# Substitutions in a nanobody against a Mycenaceae FIST domain-containing protein

The starting design was a 125-residue nanobody (VHH) directed at a FIST domain-containing protein from Mycenaceae, possibly just one domain of it. All the structures and changes in binding described here came from computation, and none from experiment.

Target sequence: MNQAFRQAASATVQRLQSKSQIATFLPQRLLLIGQGVAEPSDQVAADLESLAASAQSAATSLLCSSILAGHTSESDDFGDAAIWLGQGAFGKGQEQAVLKSLGLEGGQISSVELSPQTHIPKTVNASSTTPELQSLSAKLAELQDLYCFSLQSDSSDVIYSLVGRSKNGWEGLVGIGTWSDD

Starting nanobody: QVQLQESGGGLVQPGGSLRLSCAASGLTSDNYVMGWFRQAPGKEREFVAMILLSSGVTDYADSVKGRFTISRDNGKNTVYLQMDSLKPEDTAVYYCAAVLPQPGRLRRPSRWDSWGQGTQVTVSS

Structure prediction before any mutation:
Amino acid sequence: MNQAFRQAASATVQRLQSKSQIATFLPQRLLLIGQGVAEPSDQVAADLESLAASAQSAATSLLCSSILAGHTSESDDFGDAAIWLGQGAFGKGQEQAVLKSLGLEGGQISSVELSPQTHIPKTVNASSTTPELQSLSAKLAELQDLYCFSLQSDSSDVIYSLVGRSKNGWEGLVGIGTWSDD
Amino acid sequence: QVQLQESGGGLVQPGGSLRLSCAASGLTSDNYVMGWFRQAPGKEREFVAMILLSSGVTDYADSVKGRFTISRDNGKNTVYLQMDSLKPEDTAVYYCAAVLPQPGRLRRPSRWDSWGQGTQVTVSS
Repeated sequence: MNQAFRQAASATVQRLQSKSQIATFLPQRLLLIGQGVAEPSDQVAADLESLAASAQSAATSLLCSSILAGHTSESDDFGDAAIWLGQGAFGKGQEQAVLKSLGLEGGQISSVELSPQTHIPKTVNASSTTPELQSLSAKLAELQDLYCFSLQSDSSDVIYSLVGRSKNGWEGLVGIGTWSDD
Repeated sequence: QVQLQESGGGLVQPGGSLRLSCAASGLTSDNYVMGWFRQAPGKEREFVAMILLSSGVTDYADSVKGRFTISRDNGKNTVYLQMDSLKPEDTAVYYCAAVLPQPGRLRRPSRWDSWGQGTQVTVSS
């Protein structure tokens, strides 16, 4: 079990909780469950834990804290967590519903482009590849209707959400980029 | 125990170049991150550049992008900092550092385990 991954995901969720009411966090699973959403099965939770751990390994291999914020963030502390949104309408165009499920509101929503080859946000410098990035890319390729967006509020934080659909429901990753980290 | 030895510092005119070297001994694997920090008088130690020895992935402080290049030797125990287009603001003691990979950008000095003694770089007319 990687304690550093738990700390980094917990830092992300604690930062989100300081901004508004937030969904249920399962720190042992690196997993944030949408408001009012039933916990996923143990198998789905394990797959989501693996996704979050893969995202953090990829970020570490590329010298960034969040694979979603990539090299646009100066953060040392905030690692990505998985999100479980369950059933419902959470596809592209439903970014506000995703945010509402995570207890996040307000601010400017912007689309974040994904590499068509790797499915990694273009916030990450494209000239680098690592085995950890390739592993994450393979996991993301299994999701349907994959998209990424950011939320900018009055603070220096930018919240990133990557969302896709599995046969079991909507899932993805959440992360934070920041310019003023202590 | 990791030990780091810097070399290559000196006095140079604005617009000039210097190349710093840092030789590491006692690395317990080939996947260390090595990097450079600098400290001007009365200021905090600040990140300059780093490289992951296993893959060659790099990161740079904004103030040095396009002017400084970090690289590594084939043996993965020596890193270099090529410093071009030097400015008076680059005057500082430059420290080599090393750490095993961990989550984060690793830009804070407190994230690093091993440090060299430092080498002075002075950019002056």

Residues are numbered sequentially along each chain, without an antibody numbering scheme.

The nanobody sat across helical and loop regions of the target. Its V33 (CDR1) and M50, L52 and V57 (CDR2) covered the target's S61, L62 and L63. In CDR3, P103 lay against the target's helical A4 and F5, while residues 105 to 108 and R111 gathered around an acidic target loop containing D76 and D77. Framework residue D62 sat near the like-charged target E74.

Every substitution below was made in the nanobody, and each candidate was built on, and compared with, the best design so far.

## R105W/L106Y

In CDR3, R105 hydrogen-bonded to the backbone of target L63 and S73 and lay against C64 and H71. The backbones of both R105 and L106 bonded to target D76.

This candidate was expected to hurt binding badly. It could not be placed reliably on the target, perhaps because two bulky rings crowded the loop around D76.

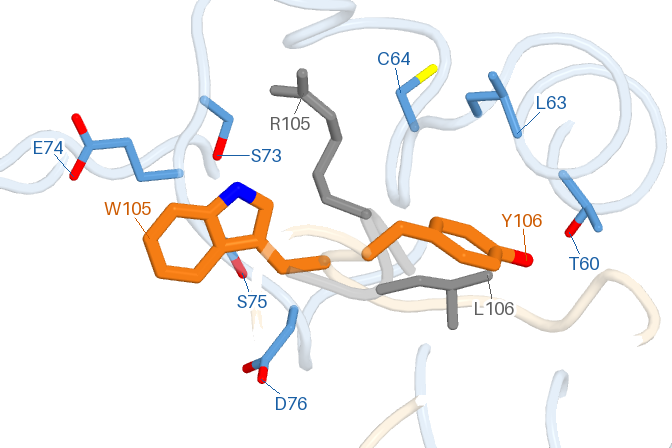
R105W/L106Y near target L63, C64, S73 and D76, with old side chains in gray, new ones in orange and target residues in blue. Throughout, dashed lines are the polar contacts of just the one model drawn; the description keeps to bonds found in a majority of the models.

## Q102R/P103A

Q102 in CDR3 only grazed target T60, and its neighbor P103 rested on A4 and F5.

The pair was expected to hurt a great deal, and no dependable binding arrangement emerged. Alanine may have covered the hydrophobic helix poorly, but the added arginine could also have been responsible.

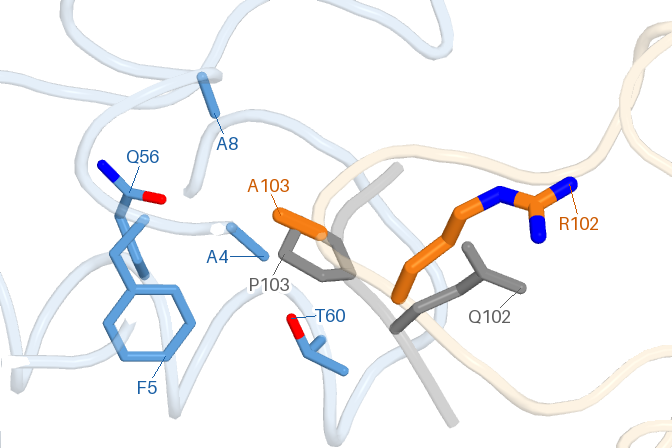
Q102R/P103A beside target A4, F5, A8 and T60.

## R108K

R108 in CDR3 formed salt bridges with target D76 and D77, and its backbone bonded to D76.

Lysine was expected to make little difference and was not kept. It only brushed the two aspartates, which suggests that a positive charge nearby served about as well as arginine's particular geometry.

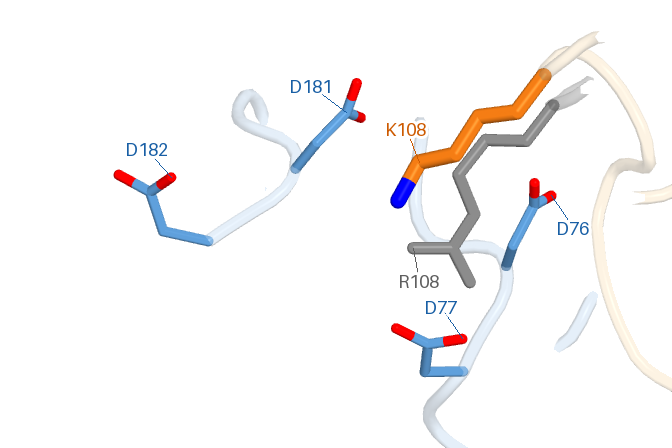
R108K with target D76, D77, D181 and D182.

## L106K

L106 met the target through its backbone hydrogen bond to D76.

The substitution was expected to hurt, and the nanobody's position became uncertain. The old contact does not explain why, but a positive charge near an acidic loop was evidently no guarantee of a predicted gain.

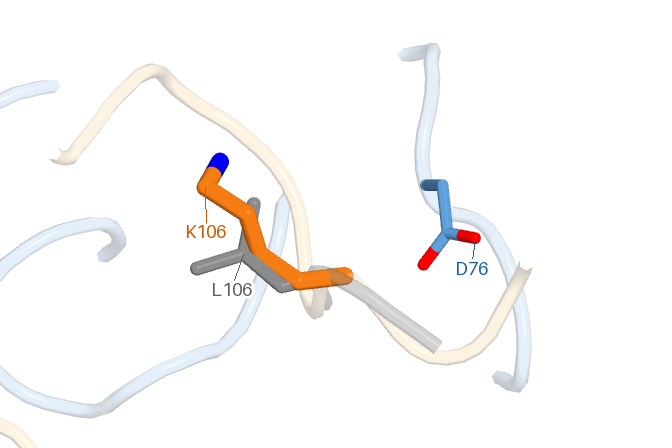
L106K next to target D76.

## R108Y/R111G

R108 paired with target D76 and D77, while R111, further along CDR3, hydrogen-bonded to the D76 backbone.

Replacing both was expected to hurt severely. No convincing complex formed, plausibly because two positive charges facing the acidic loop disappeared at once.

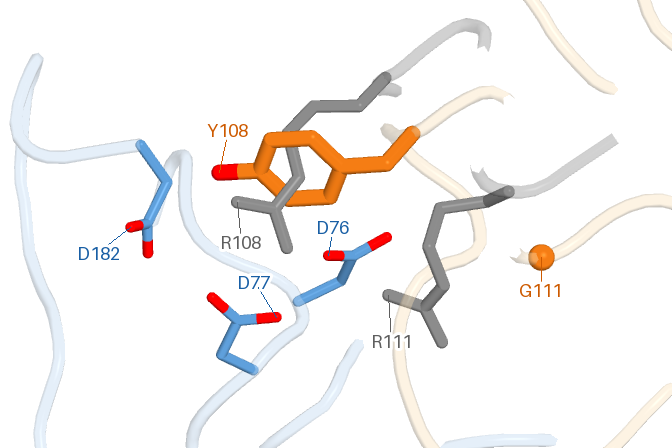
R108Y/R111G by target D76, D77 and D182.

## L52S

L52 in CDR2 leaned on S61, a small polar residue in a target helix.

Serine was expected to help, so this candidate became the best design so far. S52 made only light contact with target L63. The contacts offer no clear reason for the gain, though a smaller side chain may have let CDR2 settle more comfortably.

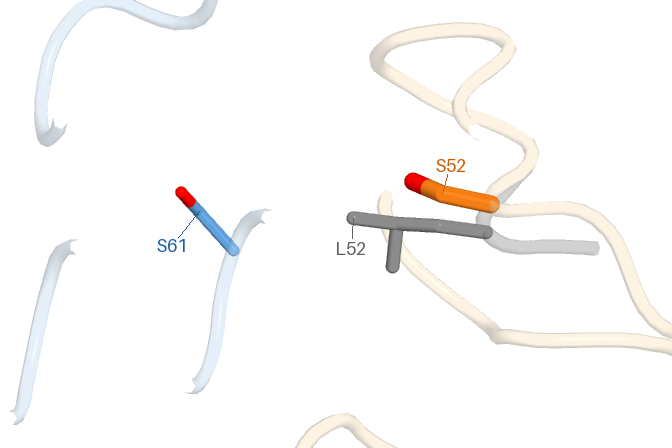
L52S beside target S61.

## M50L/G104T

M50 in CDR2 pressed against target L63. G104 in CDR3 skimmed L63, C64, S65 and D76.

Together the substitutions were expected to hurt heavily, leaving no trustworthy placement. Threonine may have been too large for the glycine's surroundings, although leucine's branched shape at 50 could have contributed.

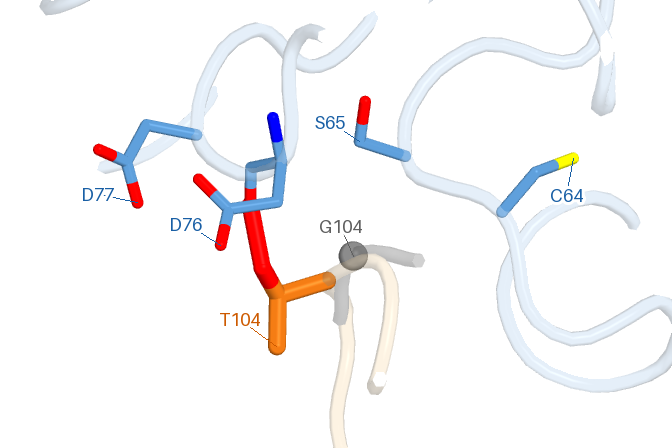
G104T among target C64, S65, D76 and D77.

## Q102P/G104K

Q102 had slight contact with target T60, and G104 lay between the target's L63 to S65 stretch and D76.

This candidate was expected to hurt greatly, and its binding mode was unresolved. Proline restricts the backbone and lysine needs room, so either could have distorted CDR3.

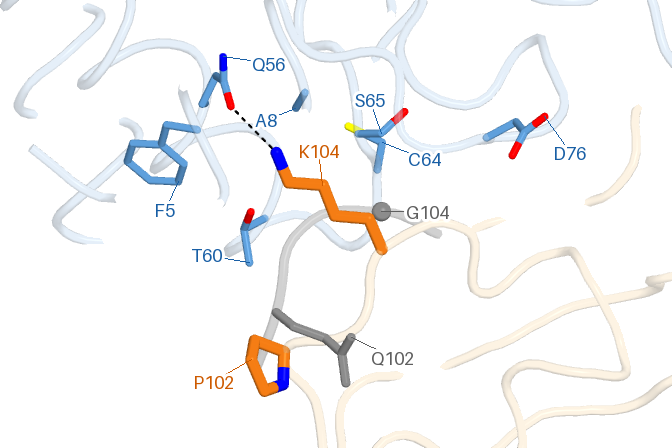
Q102P/G104K near target Q56, T60, C64, S65 and D76.

## P103Y/L106H

P103 covered target A4 and F5, while L106 offered its backbone to D76.

The combination was expected to help, and it was carried forward along with L52S. Y103 kept A4 and F5 and extended to A8, whereas H106 touched D76 only lightly. Elsewhere, the G104 backbone gained a hydrogen bond to target T60, the R107 backbone bonded to D76, and R105 settled against L63. Wider coverage of the hydrophobic helix by an aromatic ring is a plausible reason, but neither substitution was tested alone.

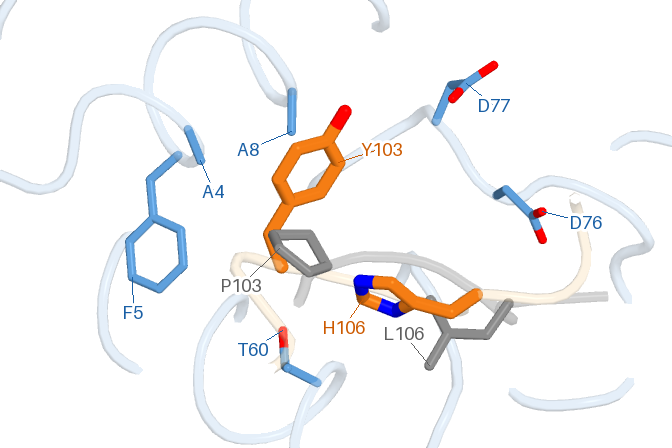
P103Y/L106H with target A4, F5, A8, T60 and D76.

## G104L

G104 now bonded through its backbone to target T60.

Leucine here was expected to hurt sharply, and the nanobody lost any well-defined placement. As a lone substitution, it pointed directly to position 104, which probably needed glycine's small size or its freedom of backbone angle.

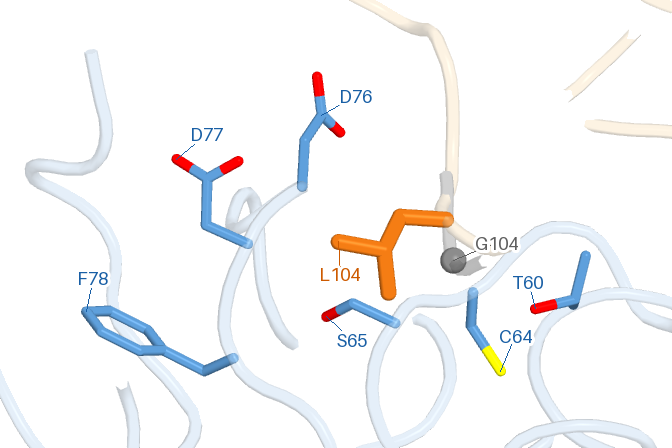
G104L among target T60, C64, S65, D76 and D77.

## G104Y/R105A

Next to the G104 bond with target T60, R105 lay on L63 and C64 and bonded to the S73 backbone.

The candidate was expected to hurt badly and gave no credible complex. Tyrosine at 104 is a likely culprit given the leucine result, but the effect of alanine at 105 could not be separated from it.

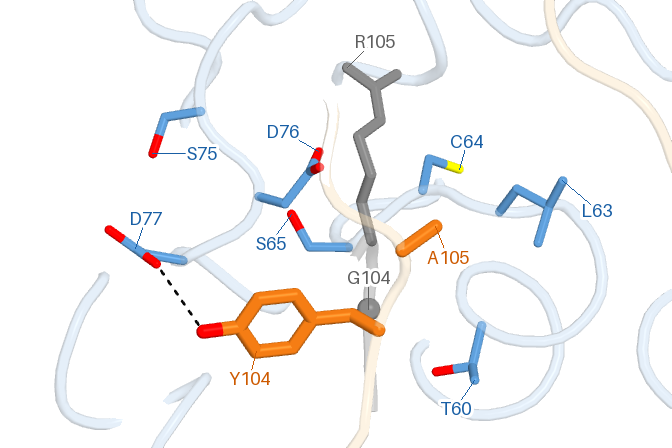
G104Y/R105A near target T60, L63, C64 and D76.

## G104A/R107S

Both CDR3 residues used their backbones, G104 bonding to target T60 and R107 to D76.

These substitutions were expected to hurt considerably, with no reliable bound structure. Even a methyl group may have been too much at 104, though serine also removed a positive charge beside the acidic loop.

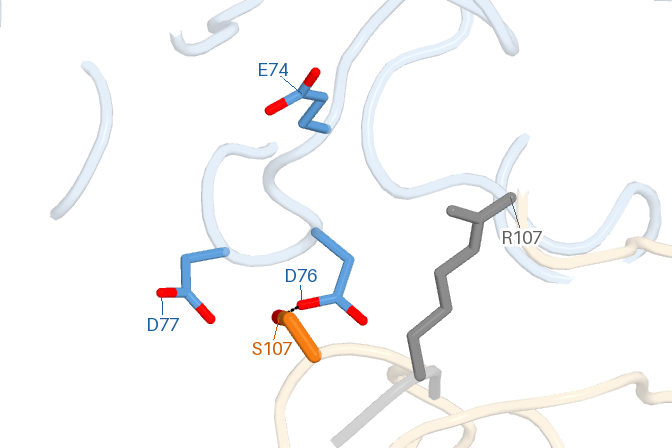
R107S by target E74, D76 and D77.

## R111A

By this point R111 both bonded to the backbone of target D76 and formed a salt bridge with D77.

Shortening it to alanine was expected to hurt. A111 kept no consistent contact with the target, suggesting that arginine's reach and charge helped secure the acidic loop.

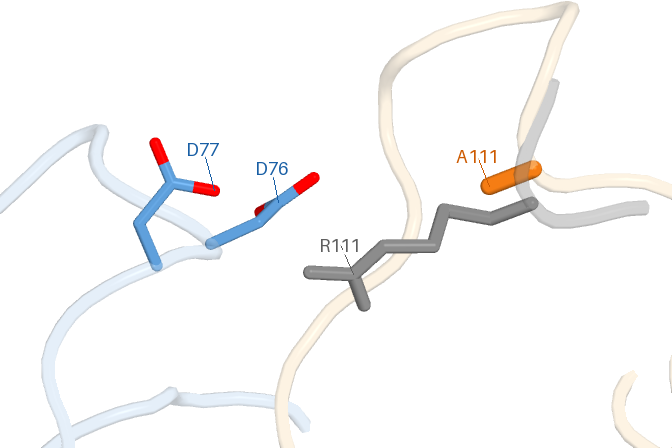
R111A opposite target D76 and D77.

## P101L/R105G

P101 in CDR3 rested on target T60. R105 still lay along L63 and C64 and bonded to the S73 backbone.

This pair was expected to help, and the candidate took over as the best design so far. L101 stayed on T60, while G105 made a hydrogen bond directly between its backbone and that of target D76. The H106 backbone also bonded to D76, and in CDR2, S52 closed onto target L63 and D59 onto H71. Losing the long side chain may have allowed a closer fit, although this candidate alone could not apportion the credit.

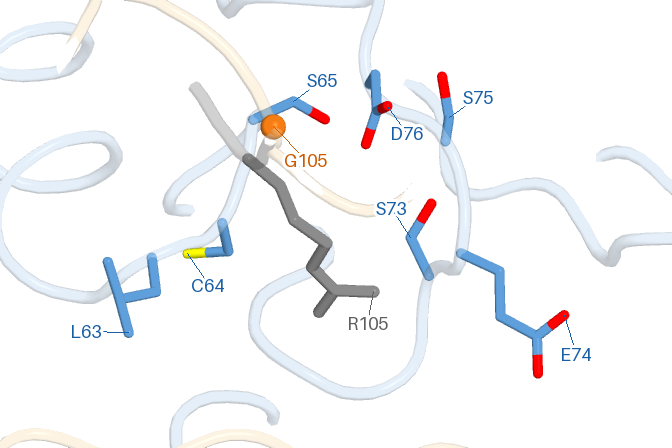
R105G near target L63, C64, S73 and D76.

## G105R/H106K

G105 and H106 each held target D76 through a backbone hydrogen bond.

The change was expected to hurt by a wide margin. R105 returned to target L63, C64 and the S73 backbone, and K106 made only glancing contact with D76. The S52 contact with L63, the D59 contact with H71 and the packing of R108 against D76 all disappeared, suggesting that the fit loosened well beyond the substituted residues.

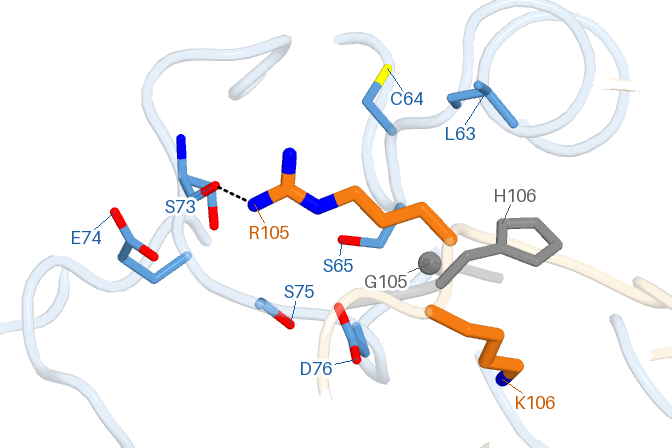
G105R/H106K with target L63, C64, S73 and D76.

## G105R

Here only G105, with its main-chain bond to target D76, was replaced.

Restoring arginine was expected to hurt. R105 touched target L63, C64, H71 and D76 and bonded to the H71 and S73 backbones, while Y103 gained bonds to the S65 and G79 backbones. However, G104 lost its bond to T60, and H106 and R107 lost theirs to D76.

The new contacts apparently could not make up for that backbone network. This isolated glycine as the better residue at 105 in this setting, and the larger predicted loss in the previous candidate implied a further cost from lysine at 106.

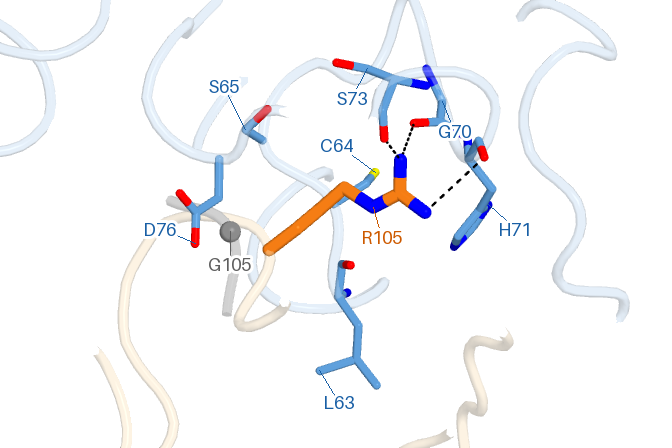
G105R among target L63, C64, H71, S73 and D76.

## V57L/Y103Q

V57 in CDR2 sat on target L62 and L63, and Y103 spanned A4, F5 and A8.

The two substitutions were expected to hurt substantially. L57 kept L62 but traded L63 for S128. Q103 kept A4 and F5 and bonded to T60, but no longer reached A8. Also lost were the D59 contact with target H71 and the backbone bonds from G104 to T60 and from R108 to D76. Poorer hydrophobic fit at either site could have shifted the nanobody.

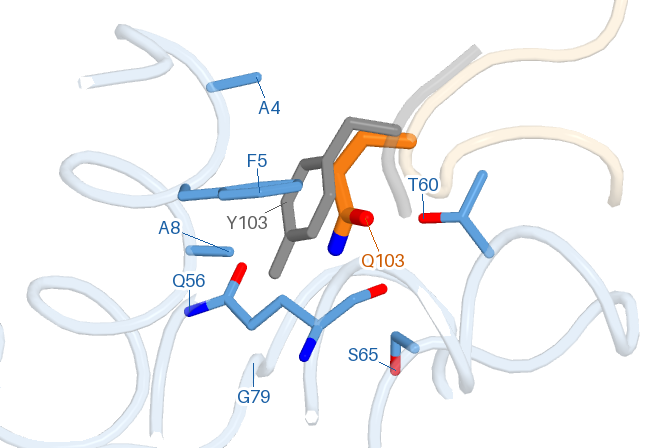
Y103Q beside target A4, F5, A8 and T60.

## G104L/G105S

The adjacent glycines made backbone bonds to target T60 and D76, respectively.

Giving both of them side chains was expected to hurt severely. L104 lay against target D76 and D77, S105 merely touched D76, and H106 lost its backbone bond to D76. A hydrophobic side chain against carboxylates was probably a poor exchange for hydrogen bonds.

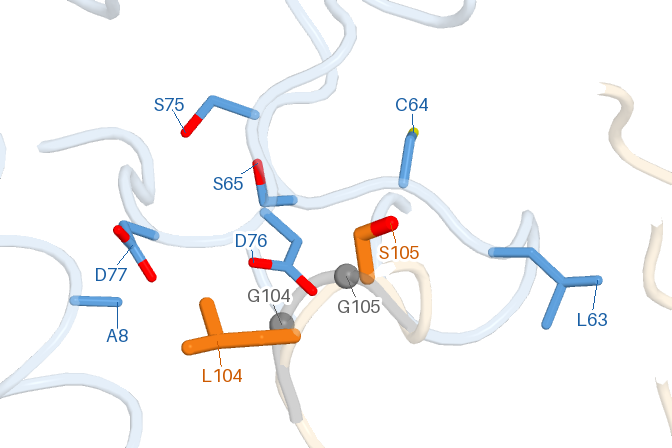
G104L/G105S near target L63, C64, D76 and D77.

## What this target wants from a binder

The best design overall carried L52S/P101L/P103Y/R105G/L106H. It was predicted to bind far better than the starting nanobody, with a confidently modelled interface.

Final nanobody: QVQLQESGGGLVQPGGSLRLSCAASGLTSDNYVMGWFRQAPGKEREFVAMISLSSGVTDYADSVKGRFTISRDNGKNTVYLQMDSLKPEDTAVYYCAAVLLQYGGHRRPSRWDSWGQGTQVTVSS

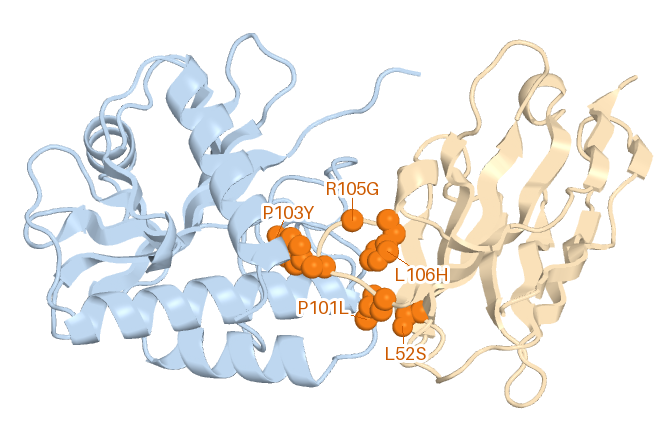
The whole final complex, with the target in pale blue, the nanobody in pale orange and side chains that differ from the start as orange spheres.

The predictions favored a CDR3 that wrapped its backbone around target D76, using nanobody residues 105 to 108. Glycine was preferred to arginine at 105, and every candidate that replaced G104 fared much worse. Near target D76 and D77, the favored side chains were arginine at 111 and a positive residue at 108, where lysine did about as well as arginine.

The target's hydrophobic surfaces were best served by nonpolar cover. The favored design placed Y103 across target A4, F5 and A8, L101 on T60, and V33, M50 and V57 around L63, with a small serine at 52. Y103, L101 and H106 each arrived in a pair, so their individual value remained uncertain.

The predictions argued against a side chain at 104, arginine at 105, lysine at 106 and stripping away the arginine at 111. Extra positive charge or extra side-chain contacts were not favored when they came at the expense of the backbone's fit against the acidic loop.